Side-chain changes in a nanobody modelled against a RelE/StbE-family toxin

The surface covered by the nanobody (VHH) comprised the N-terminal strand of the target, the helical region following it and the edge of a later strand. The target was a bacterial mRNA interferase toxin of the RelE/StbE family, from a type II toxin-antitoxin system. All structures were computed, and every statement about binding came from a calculation rather than a measurement.

Target: MEIKFTNKAQKQYANLPHTIQKKVDKQIVFLLQDHRHPSLNAKKYSTATGDLWQARIDKSYRLYFFIENPHYIVVSVINHPK

Starting nanobody: QVQLQESGGGLVQAGGSLRLSCAASGRTSSINSMGWFRQAPGKEREFVATIRLLGGFTYYTDSVKGRFTISRDNAKNTVYLQMNSLKPDDTAVYYCAATTTNYWGATRASSYDYWGQGTQVTVSS

Predicted structure:
């Protein structure tokens, strides 16, 4: 499996604080191994057009992706509203 | 459009070290990631390591983790593979590769657009 970022997700990542970027990088390594890796705390939300996955970055930030073999398509990296 | 030139290969005893270099030239501003692959006689070309040029995200195949380090010198359009604790099983032709696609951890040879000619690494026991 390989990972692509959408243009929107790449811009969101670039605007993150450096410390959050490093946490995202760590989670990307786990995602490359397995989207069900326990460190991701991944959740699936089924939709009419496909499954949206959410992975945890930390207490505040989340990463959202679709699975489109052979790729994970990261569509958003944002602060999770509480 | 992009040319890649590897250097630093050679013969080394097991447990030794080598540092490979790959210099990129041409339209280098379009390159997103660079990586190293290797091919031993009679085997398929295999992924070794990759680095994103912007931000420096790195990813390694399991058999080289903790022994090999990929790095980049942004000013020189050059990537390096520092190979420590070399084993006879590391003997192969090492190829530099580059992609213009925004991959994170591109591990498939088909994901890379440009290739060097390769450099031989031989590890004697």
């Amino acid at each position: 499996m390989e990972i692509k970022f959408t243009n929107k997700a790449q811009k969101q990542y670039a605007n993150l604080p450096h410390t959050i970027q490093k946490k995202v990088d760590k989670q990307i390594v786990f995602l490359l191994q397995d989207h069900r890796h326990p460190s991701l705390n991944a959740k699936k939300y089924s939709t009419a057009t496909g499954d949206l996955w959410q992975a945890r970055i930390d207490k505040s930030y989340r990463l959202y992706f679709f699975i489109e073999n052979p790729h994970y398509i990261v569509v958003s990296v944002i602060n999770h509203p509480k | 459009q992009v040319q890649l030139q590897e250097s630093g290969g050679g013969l080394v005893q097991a447990g030794g070290s080598l540092r490979l270099s790959c210099a990129a030239s041409g339209r280098t501003s379009s390159i997103n990631s660079m990586g190293w692959f290797r091919q031993a006689p009679g085997k398929e070309r295999e992924f070794v390591a990759t680095i994103r040029l912007l931000g420096g995200f790195t990813y390694y195949t399991d058999s080289v983790k903790g022994r090999f380090t990929i790095s980049r010198d942004n000013a020189k359009n050059t990537v390096y593979l520092q190979m420590n604790s070399l084993k006879p099983d590391d003997t192969a032709v090492y190829y530099c590769a580059a992609t213009t696609t925004n991959y994170w951890g591109a591990t498939r040879a088909s994901s890379y657009d440009y290739w060097g000619q390769g450099t031989q690494v031989t590890v004697s026991s």

Numbering ran sequentially along each chain, without an antibody scheme. Initially, the binder's CDR2 loop laid Phe57 and Tyr59 against a target helix spanning Asp25 to Leu32. In CDR3, Trp104 formed a backbone hydrogen bond with target Ile3 and rested among Phe5, Tyr13 and Ile28. Each variant was made from, and compared with, the best design so far, called the working design.

1. With glutamate in place of Tyr103 and isoleucine in place of Thr107, both in CDR3, the variant was predicted to bind worse. Tyr103 had lain against target Glu2 and Lys4. Glutamate still reached both but brought negative charge near Glu2, probably causing repulsion. Position 107 also lost its backbone hydrogen bond to Glu2. The starting design was kept.

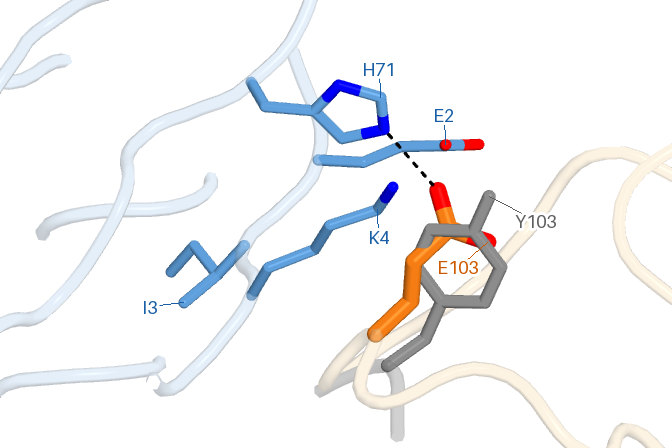
Glutamate in place of Tyr103 near target Glu2, Lys4 and His71, with the old side chain gray, the new one orange and target residues blue. Each close-up shows one of several predicted models, with close polar atoms joined by dashes; a bond that most other predictions lack is treated as absent in the text.

2. Isoleucine in place of Leu54 and methionine in place of Gly56, both in CDR2, were favored by the calculation. Neither original residue had steady contact; Ile54 now grazed target Gln10 and Tyr13, and Met56 grazed Asp25. Some aromatic packing was lost, but binder Thr101 reached target Lys4 and binder Asn102 gained a backbone hydrogen bond with target Phe5. This additional pairing along the strand may explain the gain. The variant became the working design.

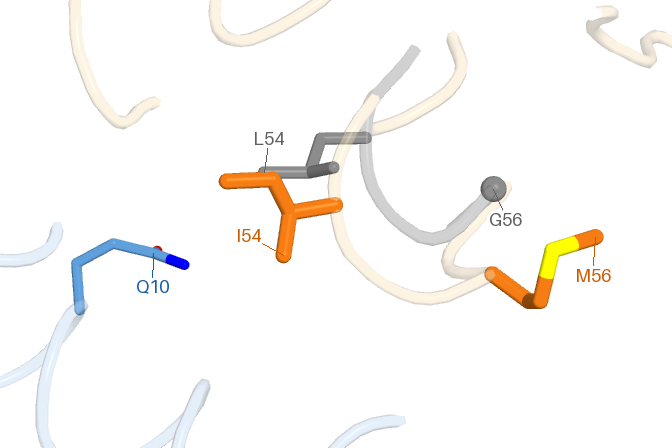
Isoleucine in place of Leu54 and methionine in place of Gly56, with target Gln10.

3. Glutamine in place of Arg52, isoleucine in place of Phe57, threonine in place of Asn102 and asparagine in place of Ala106 were strongly disfavored by the calculation. No reliable binding arrangement emerged. Arg52 had hydrogen-bonded to target Gln10, Asn102 to Asn7, and Phe57 had covered the helix, so several supports were altered together. The changes were dropped.

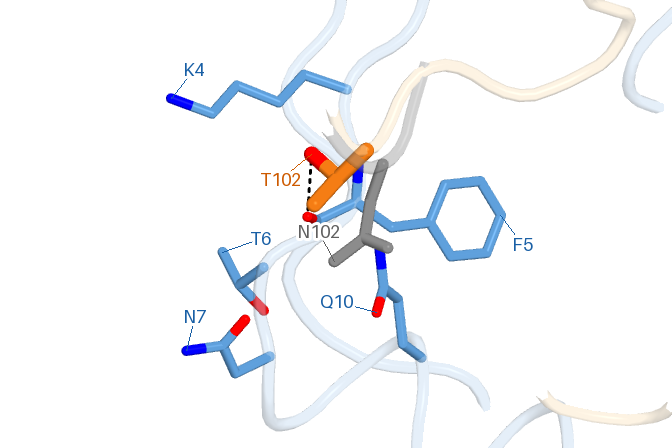
Threonine in place of Asn102, with target Phe5, Asn7 and Gln10.

4. Predicted affinity fell with asparagine in place of Thr101 and histidine in place of Ser111, both in CDR3. Histidine preserved the hydrogen bond to target Glu2, but position 101 left Lys4, and binder residues 107 and 108 lost backbone bonds to Glu2. Binder Phe57 gained one to target Asp25. These mixed shifts gave no clear explanation, and the working design stood.

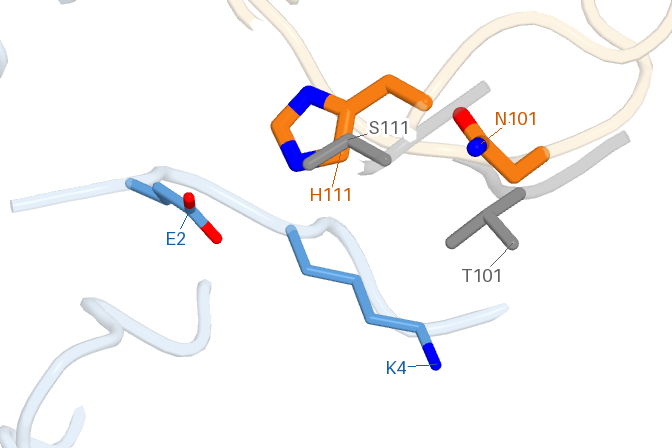
Histidine in place of Ser111 and asparagine in place of Thr101, with target Glu2 and Lys4.

5. The predicted effect was positive for lysine in place of Thr58, serine in place of Thr99, histidine in place of Ser111 and alanine in place of Asp113. Only position 111 touched the target steadily, still hydrogen-bonding to Glu2. The gains and losses of variant 4 largely recurred, so they could not alone explain that decline. Additionally, binder Ile54 settled against target Ala14 and binder Tyr103 regained Glu2, possibly improving the fit. All four changes were carried forward.

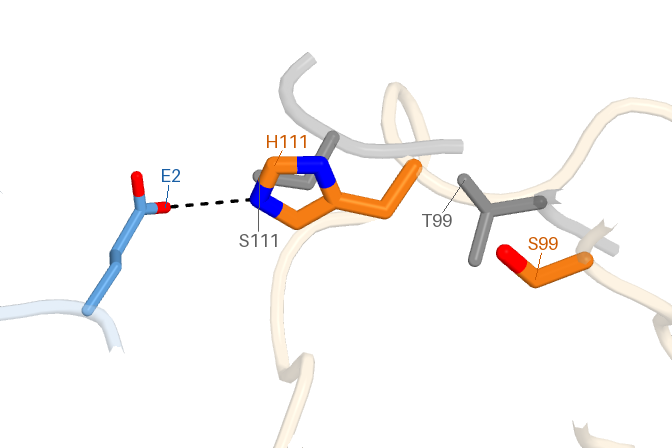
Histidine in place of Ser111 and serine in place of Thr99, with target Glu2.

6. Asparagine in place of Thr101 and glycine in place of Arg108 were predicted to boost binding. Position 101 had no steady contact before or after, and glycine gave up a salt bridge to target Glu2. The contacts did not explain the improvement, although that salt bridge appeared dispensable. Both changes entered the working design.

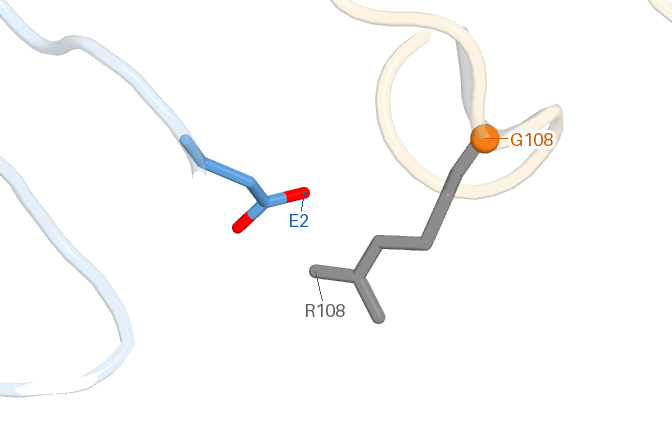
Glycine in place of Arg108, with target Glu2.

7. With asparagine in place of Met56, lysine in place of Phe57, tyrosine in place of Asn102 and glutamine in place of Tyr103, predicted affinity fell sharply. The binder could not be placed with confidence. Lysine probably suited the hydrophobic target residues Ile28 and Val29 poorly, while glutamine removed a ring that by now contacted Glu2, Lys4 and His71. None of these changes was kept.

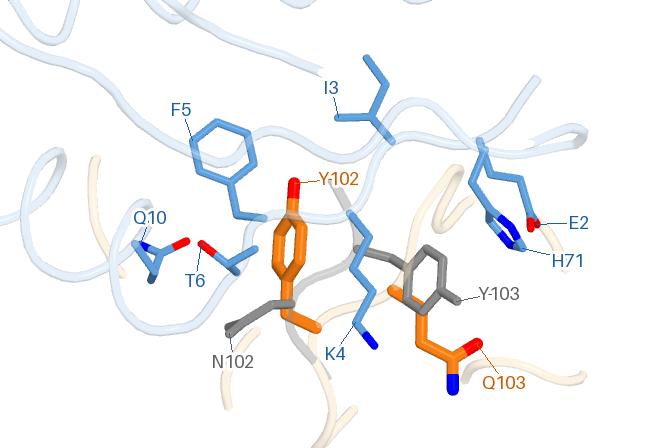
Tyrosine in place of Asn102 and glutamine in place of Tyr103, laid onto the earlier pose near target Lys4, Phe5 and His71.

8. A variant with isoleucine in place of Gly55, leucine in place of Asn102, asparagine in place of Tyr103 and leucine in place of Gly105 was predicted to bind much worse. Its position on the target was uncertain. Leucine could not reproduce the side-chain hydrogen bonding of Asn102, and bulk replacing glycines beside target Tyr13 and Leu32 may have caused crowding. It was discarded.

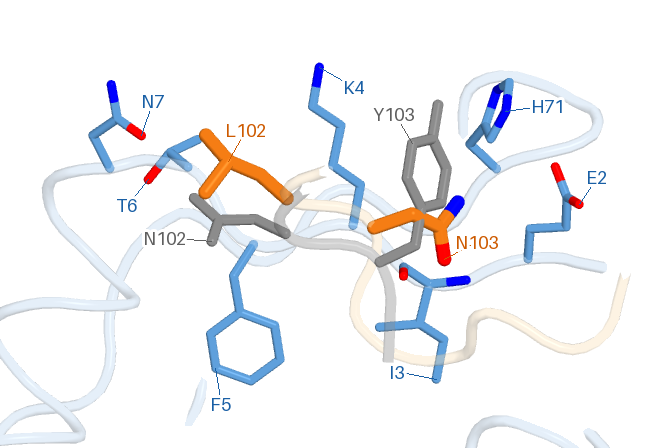
Leucine in place of Asn102 and asparagine in place of Tyr103, laid onto the earlier pose near target Phe5, Asn7 and His71.

9. Asparagine in place of Ile54, leucine in place of Phe57, phenylalanine in place of Tyr59 and histidine in place of Asn102 were predicted to diminish binding greatly. His102 retained the bonds to target Phe5 and Asn7, and Phe59 still met Leu32. However, Leu57 lost Ile28 and Val29, Asn54 left Ala14, and binder Arg52 released Gln10, suggesting a looser CDR2. The working design remained.

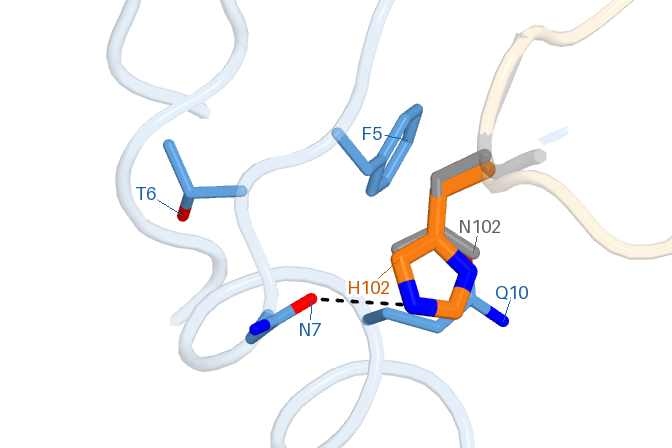
Histidine in place of Asn102, with target Phe5, Asn7 and Gln10.

10. For asparagine in place of Gly55 and arginine in place of Trp104, the predicted effect was strongly negative. No dependable complex was obtained. Tryptophan had occupied the hydrophobic patch of target Phe5, Tyr13 and Ile28, probably a poor environment for a charged side chain, though the glycine change could have contributed. Neither was retained.

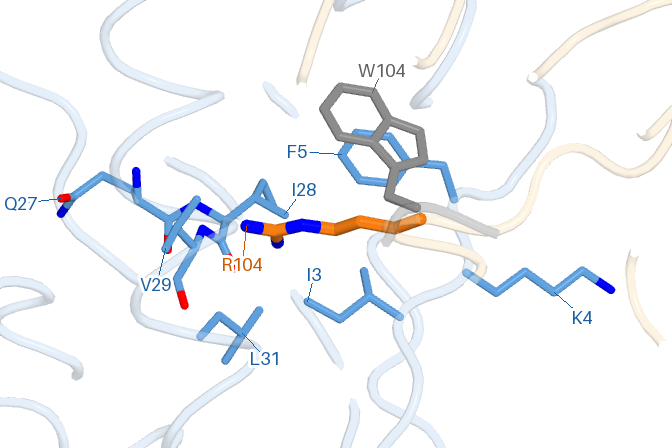
Arginine in place of Trp104, laid onto the earlier pose near target Ile3, Phe5 and Ile28.

11. The calculation disfavored valine in place of Ile54 with isoleucine in place of Tyr103. Valine maintained contact with target Ala14. Ile103 touched only Lys4, losing Glu2 and the hydrogen bond to His71, which pointed to the tyrosine's reach and hydroxyl as the likelier loss. The variant was set aside.

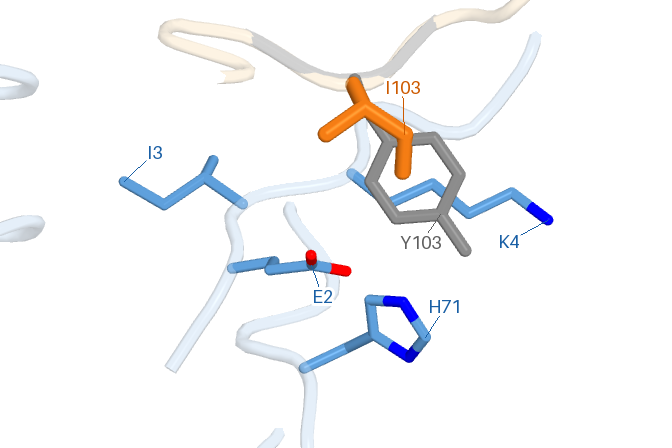
Isoleucine in place of Tyr103, with target Glu2, Lys4 and His71.

12. Lysine in place of Gly55 and tryptophan in place of Asn102 lowered predicted affinity substantially. The modelled placement was unreliable. Both changes enlarged small residues, one near target Tyr13 and Gln21 and the other against Phe5, Asn7 and Gln10, so either might have obstructed a close fit. Both were dropped.

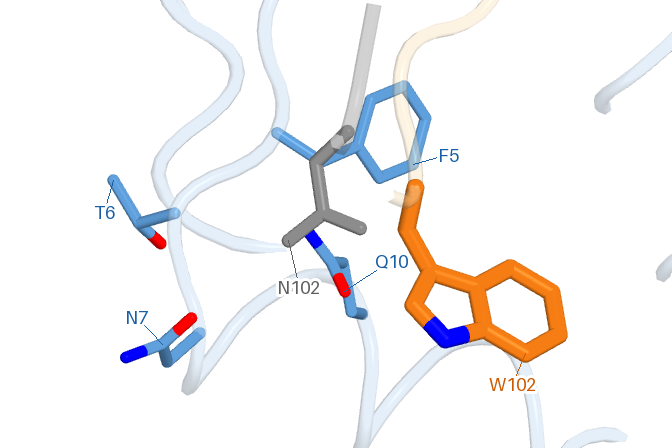
Tryptophan in place of Asn102, with target Phe5, Asn7 and Gln10.

13. With leucine in place of Ile54 and phenylalanine in place of Trp104, the binder was predicted to bind far worse. Leucine still met target Ala14, and phenylalanine kept the backbone bond to Ile3 and the hydrophobic contacts. The hydrogen bond to Gln10 disappeared, suggesting that the indole's NH, and perhaps its larger surface, mattered. The working design was unchanged.

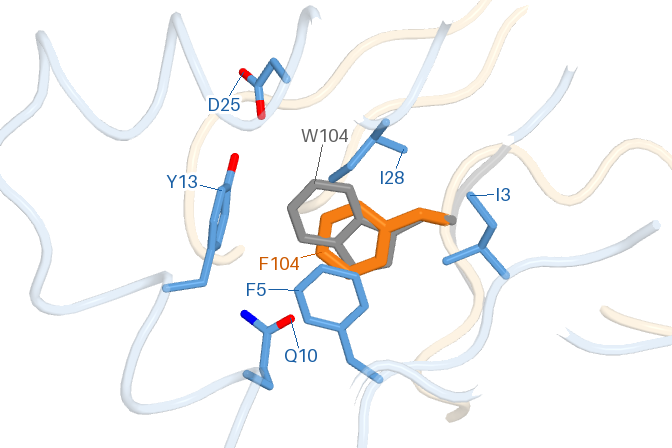
Phenylalanine in place of Trp104, with target Phe5, Gln10, Tyr13 and Ile28.

14. Methionine in place of Arg52, serine in place of Gly55, glutamine in place of Phe57 and arginine in place of Tyr103 were heavily disfavored by the calculation. No trustworthy arrangement was found. The variant removed the hydrogen-bond donor facing target Gln10 and the rings covering Ile28 and His71, leaving several plausible causes. It was not pursued.

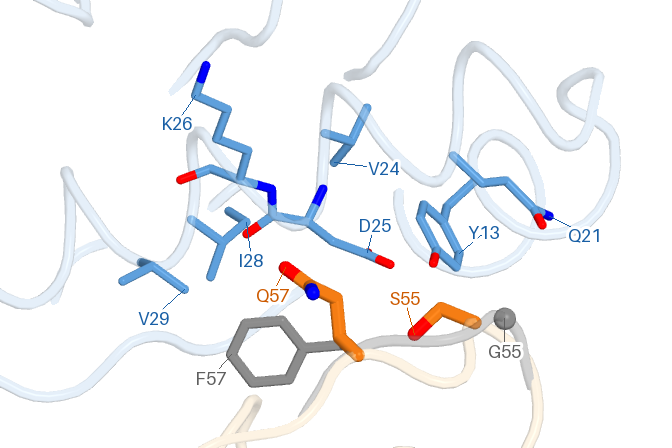
Glutamine in place of Phe57 and serine in place of Gly55, laid onto the earlier pose near target Tyr13, Asp25 and Ile28.

15. Predicted affinity fell steeply with phenylalanine in place of Leu53 and aspartate in place of His111. Position 53 stayed without steady contact. Aspartate exchanged a hydrogen bond to target Glu2 for a nearby like charge, and binder Tyr103 also lost Glu2. As in variant 1, repulsion was a likely cause. Neither change was adopted.

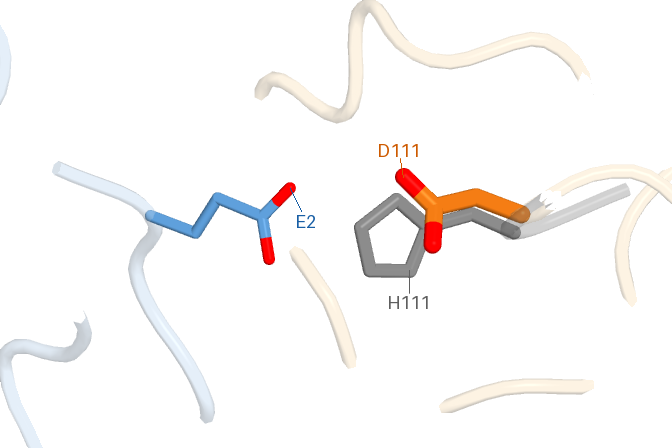
Aspartate in place of His111, with target Glu2.

16. Isoleucine in place of Phe57 together with histidine in place of Asn102 had a large negative predicted effect. The binding geometry was unresolved. Because histidine had preserved its contacts in variant 9, the lost ring over target Ile28 and Val29 was suspect, though both variants changed both positions. The pair was discarded.

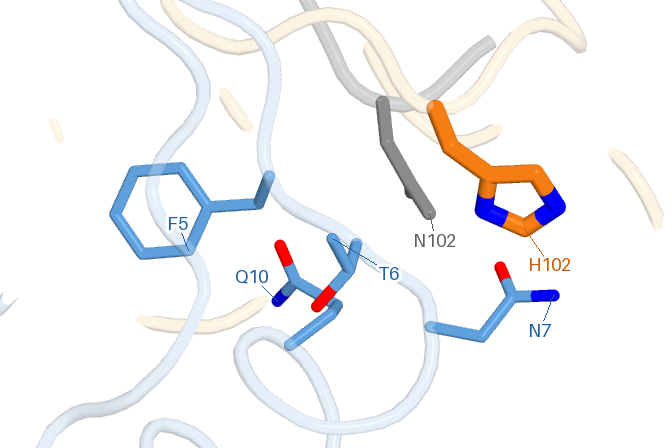
Histidine in place of Asn102, laid onto the earlier pose near target Phe5, Asn7 and Gln10.

17. Leucine in place of Ile54 and arginine in place of Trp104 were predicted to diminish binding severely. As in variant 10, the binder had no dependable placement. Leucine had preserved the target Ala14 contact in variant 13, making arginine on the hydrophobic patch the more probable cause. The working design stood.

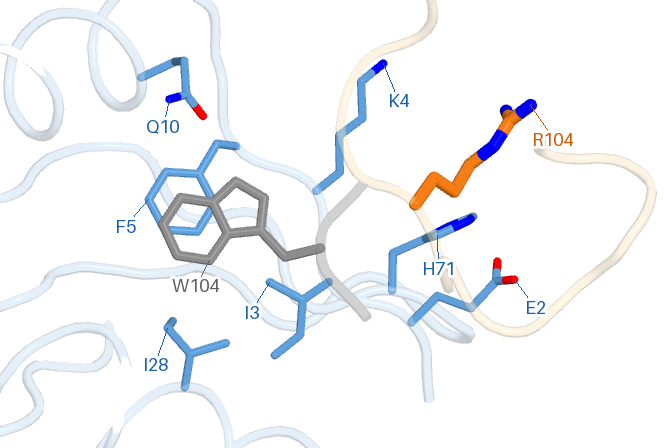
Arginine in place of Trp104, laid onto the earlier pose near target Phe5, Gln10 and Ile28.

18. The calculation strongly disfavored arginine in place of Gly55 with asparagine in place of Gly105. The complex could not be modelled reliably. The glycines had only brushed target Tyr13, Gln21 and Leu32, so their value may have lain in leaving space or permitting tight loop turns. Both glycines were kept.

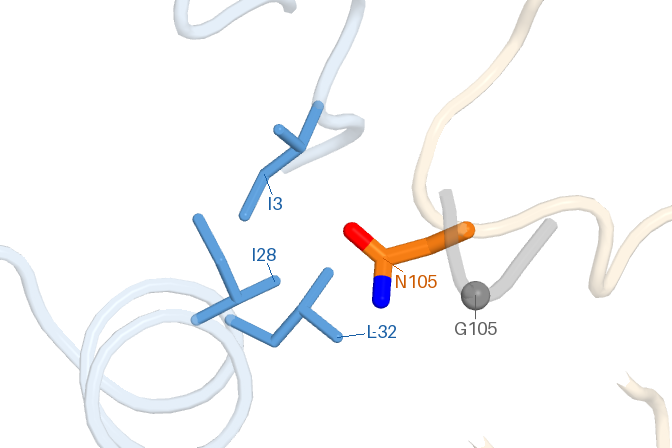
Asparagine in place of Gly105, laid onto the earlier pose near target Ile3, Ile28 and Leu32.

19. With arginine in place of Asn102 and phenylalanine in place of Tyr103, predicted affinity fell markedly. Packing and the backbone bond to target Phe5 persisted, but hydrogen bonds from binder positions 102, 103 and 104 to target Asn7, His71 and Gln10, respectively, vanished. Packing alone seemed insufficient, and the changes were dropped.

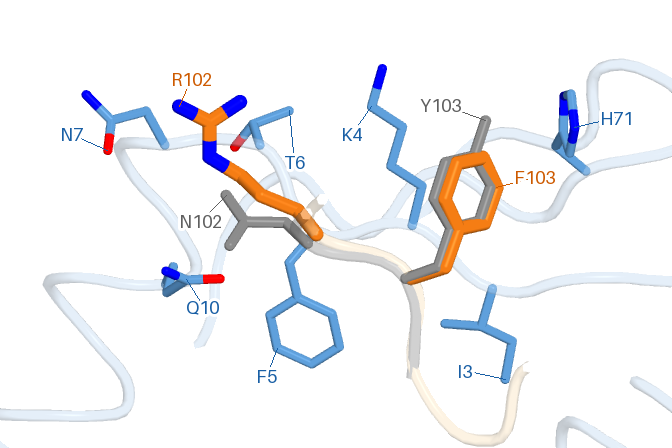
Arginine in place of Asn102 and phenylalanine in place of Tyr103, with target Asn7, Gln10 and His71.

The best design overall was variant 6, which accumulated the changes of variants 2, 5 and 6. Its interface was modelled with confidence, and it was predicted to bind far better than the starting nanobody.

Final nanobody: QVQLQESGGGLVQAGGSLRLSCAASGRTSSINSMGWFRQAPGKEREFVATIRLIGMFKYYTDSVKGRFTISRDNAKNTVYLQMNSLKPDDTAVYYCAASTNNYWGATGASHYAYWGQGTQVTVSS

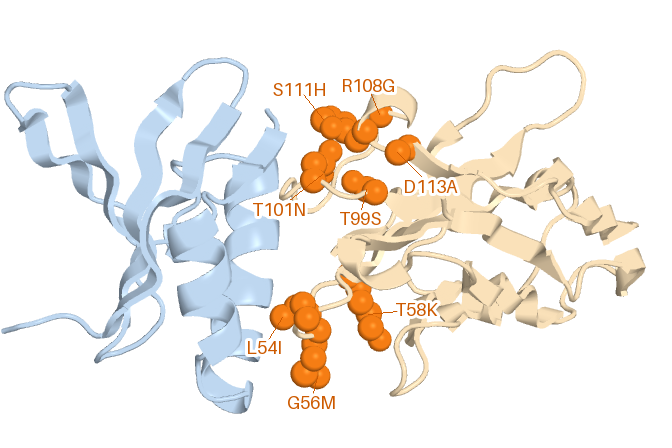
The final complex, with the target pale blue, the binder pale orange and side chains differing from the start as orange spheres.

Every variant combined changes, so preferences at individual positions remained inferences. In CDR3, the predictions favored backbone pairing of binder positions 102 and 104 with target Phe5 and Ile3, supported by side chains that both packed and hydrogen-bonded. These were a compact asparagine at 102 for target Asn7, tyrosine at 103 for Lys4 and His71, and tryptophan at 104 for the hydrophobic patch and Gln10. A hydrogen-bond donor such as histidine suited position 111, facing target Glu2.

In CDR2, they favored arginine at 52 for target Gln10, a hydrophobic residue at 54 against Ala14, phenylalanine at 57 over Ile28 and Val29, and an aromatic ring at 59 against Leu32. They argued against acidic residues near target Glu2, charge or a smaller ring at binder position 104, loss of the rings at 57 and 103, and side chains replacing Gly55 or Gly105.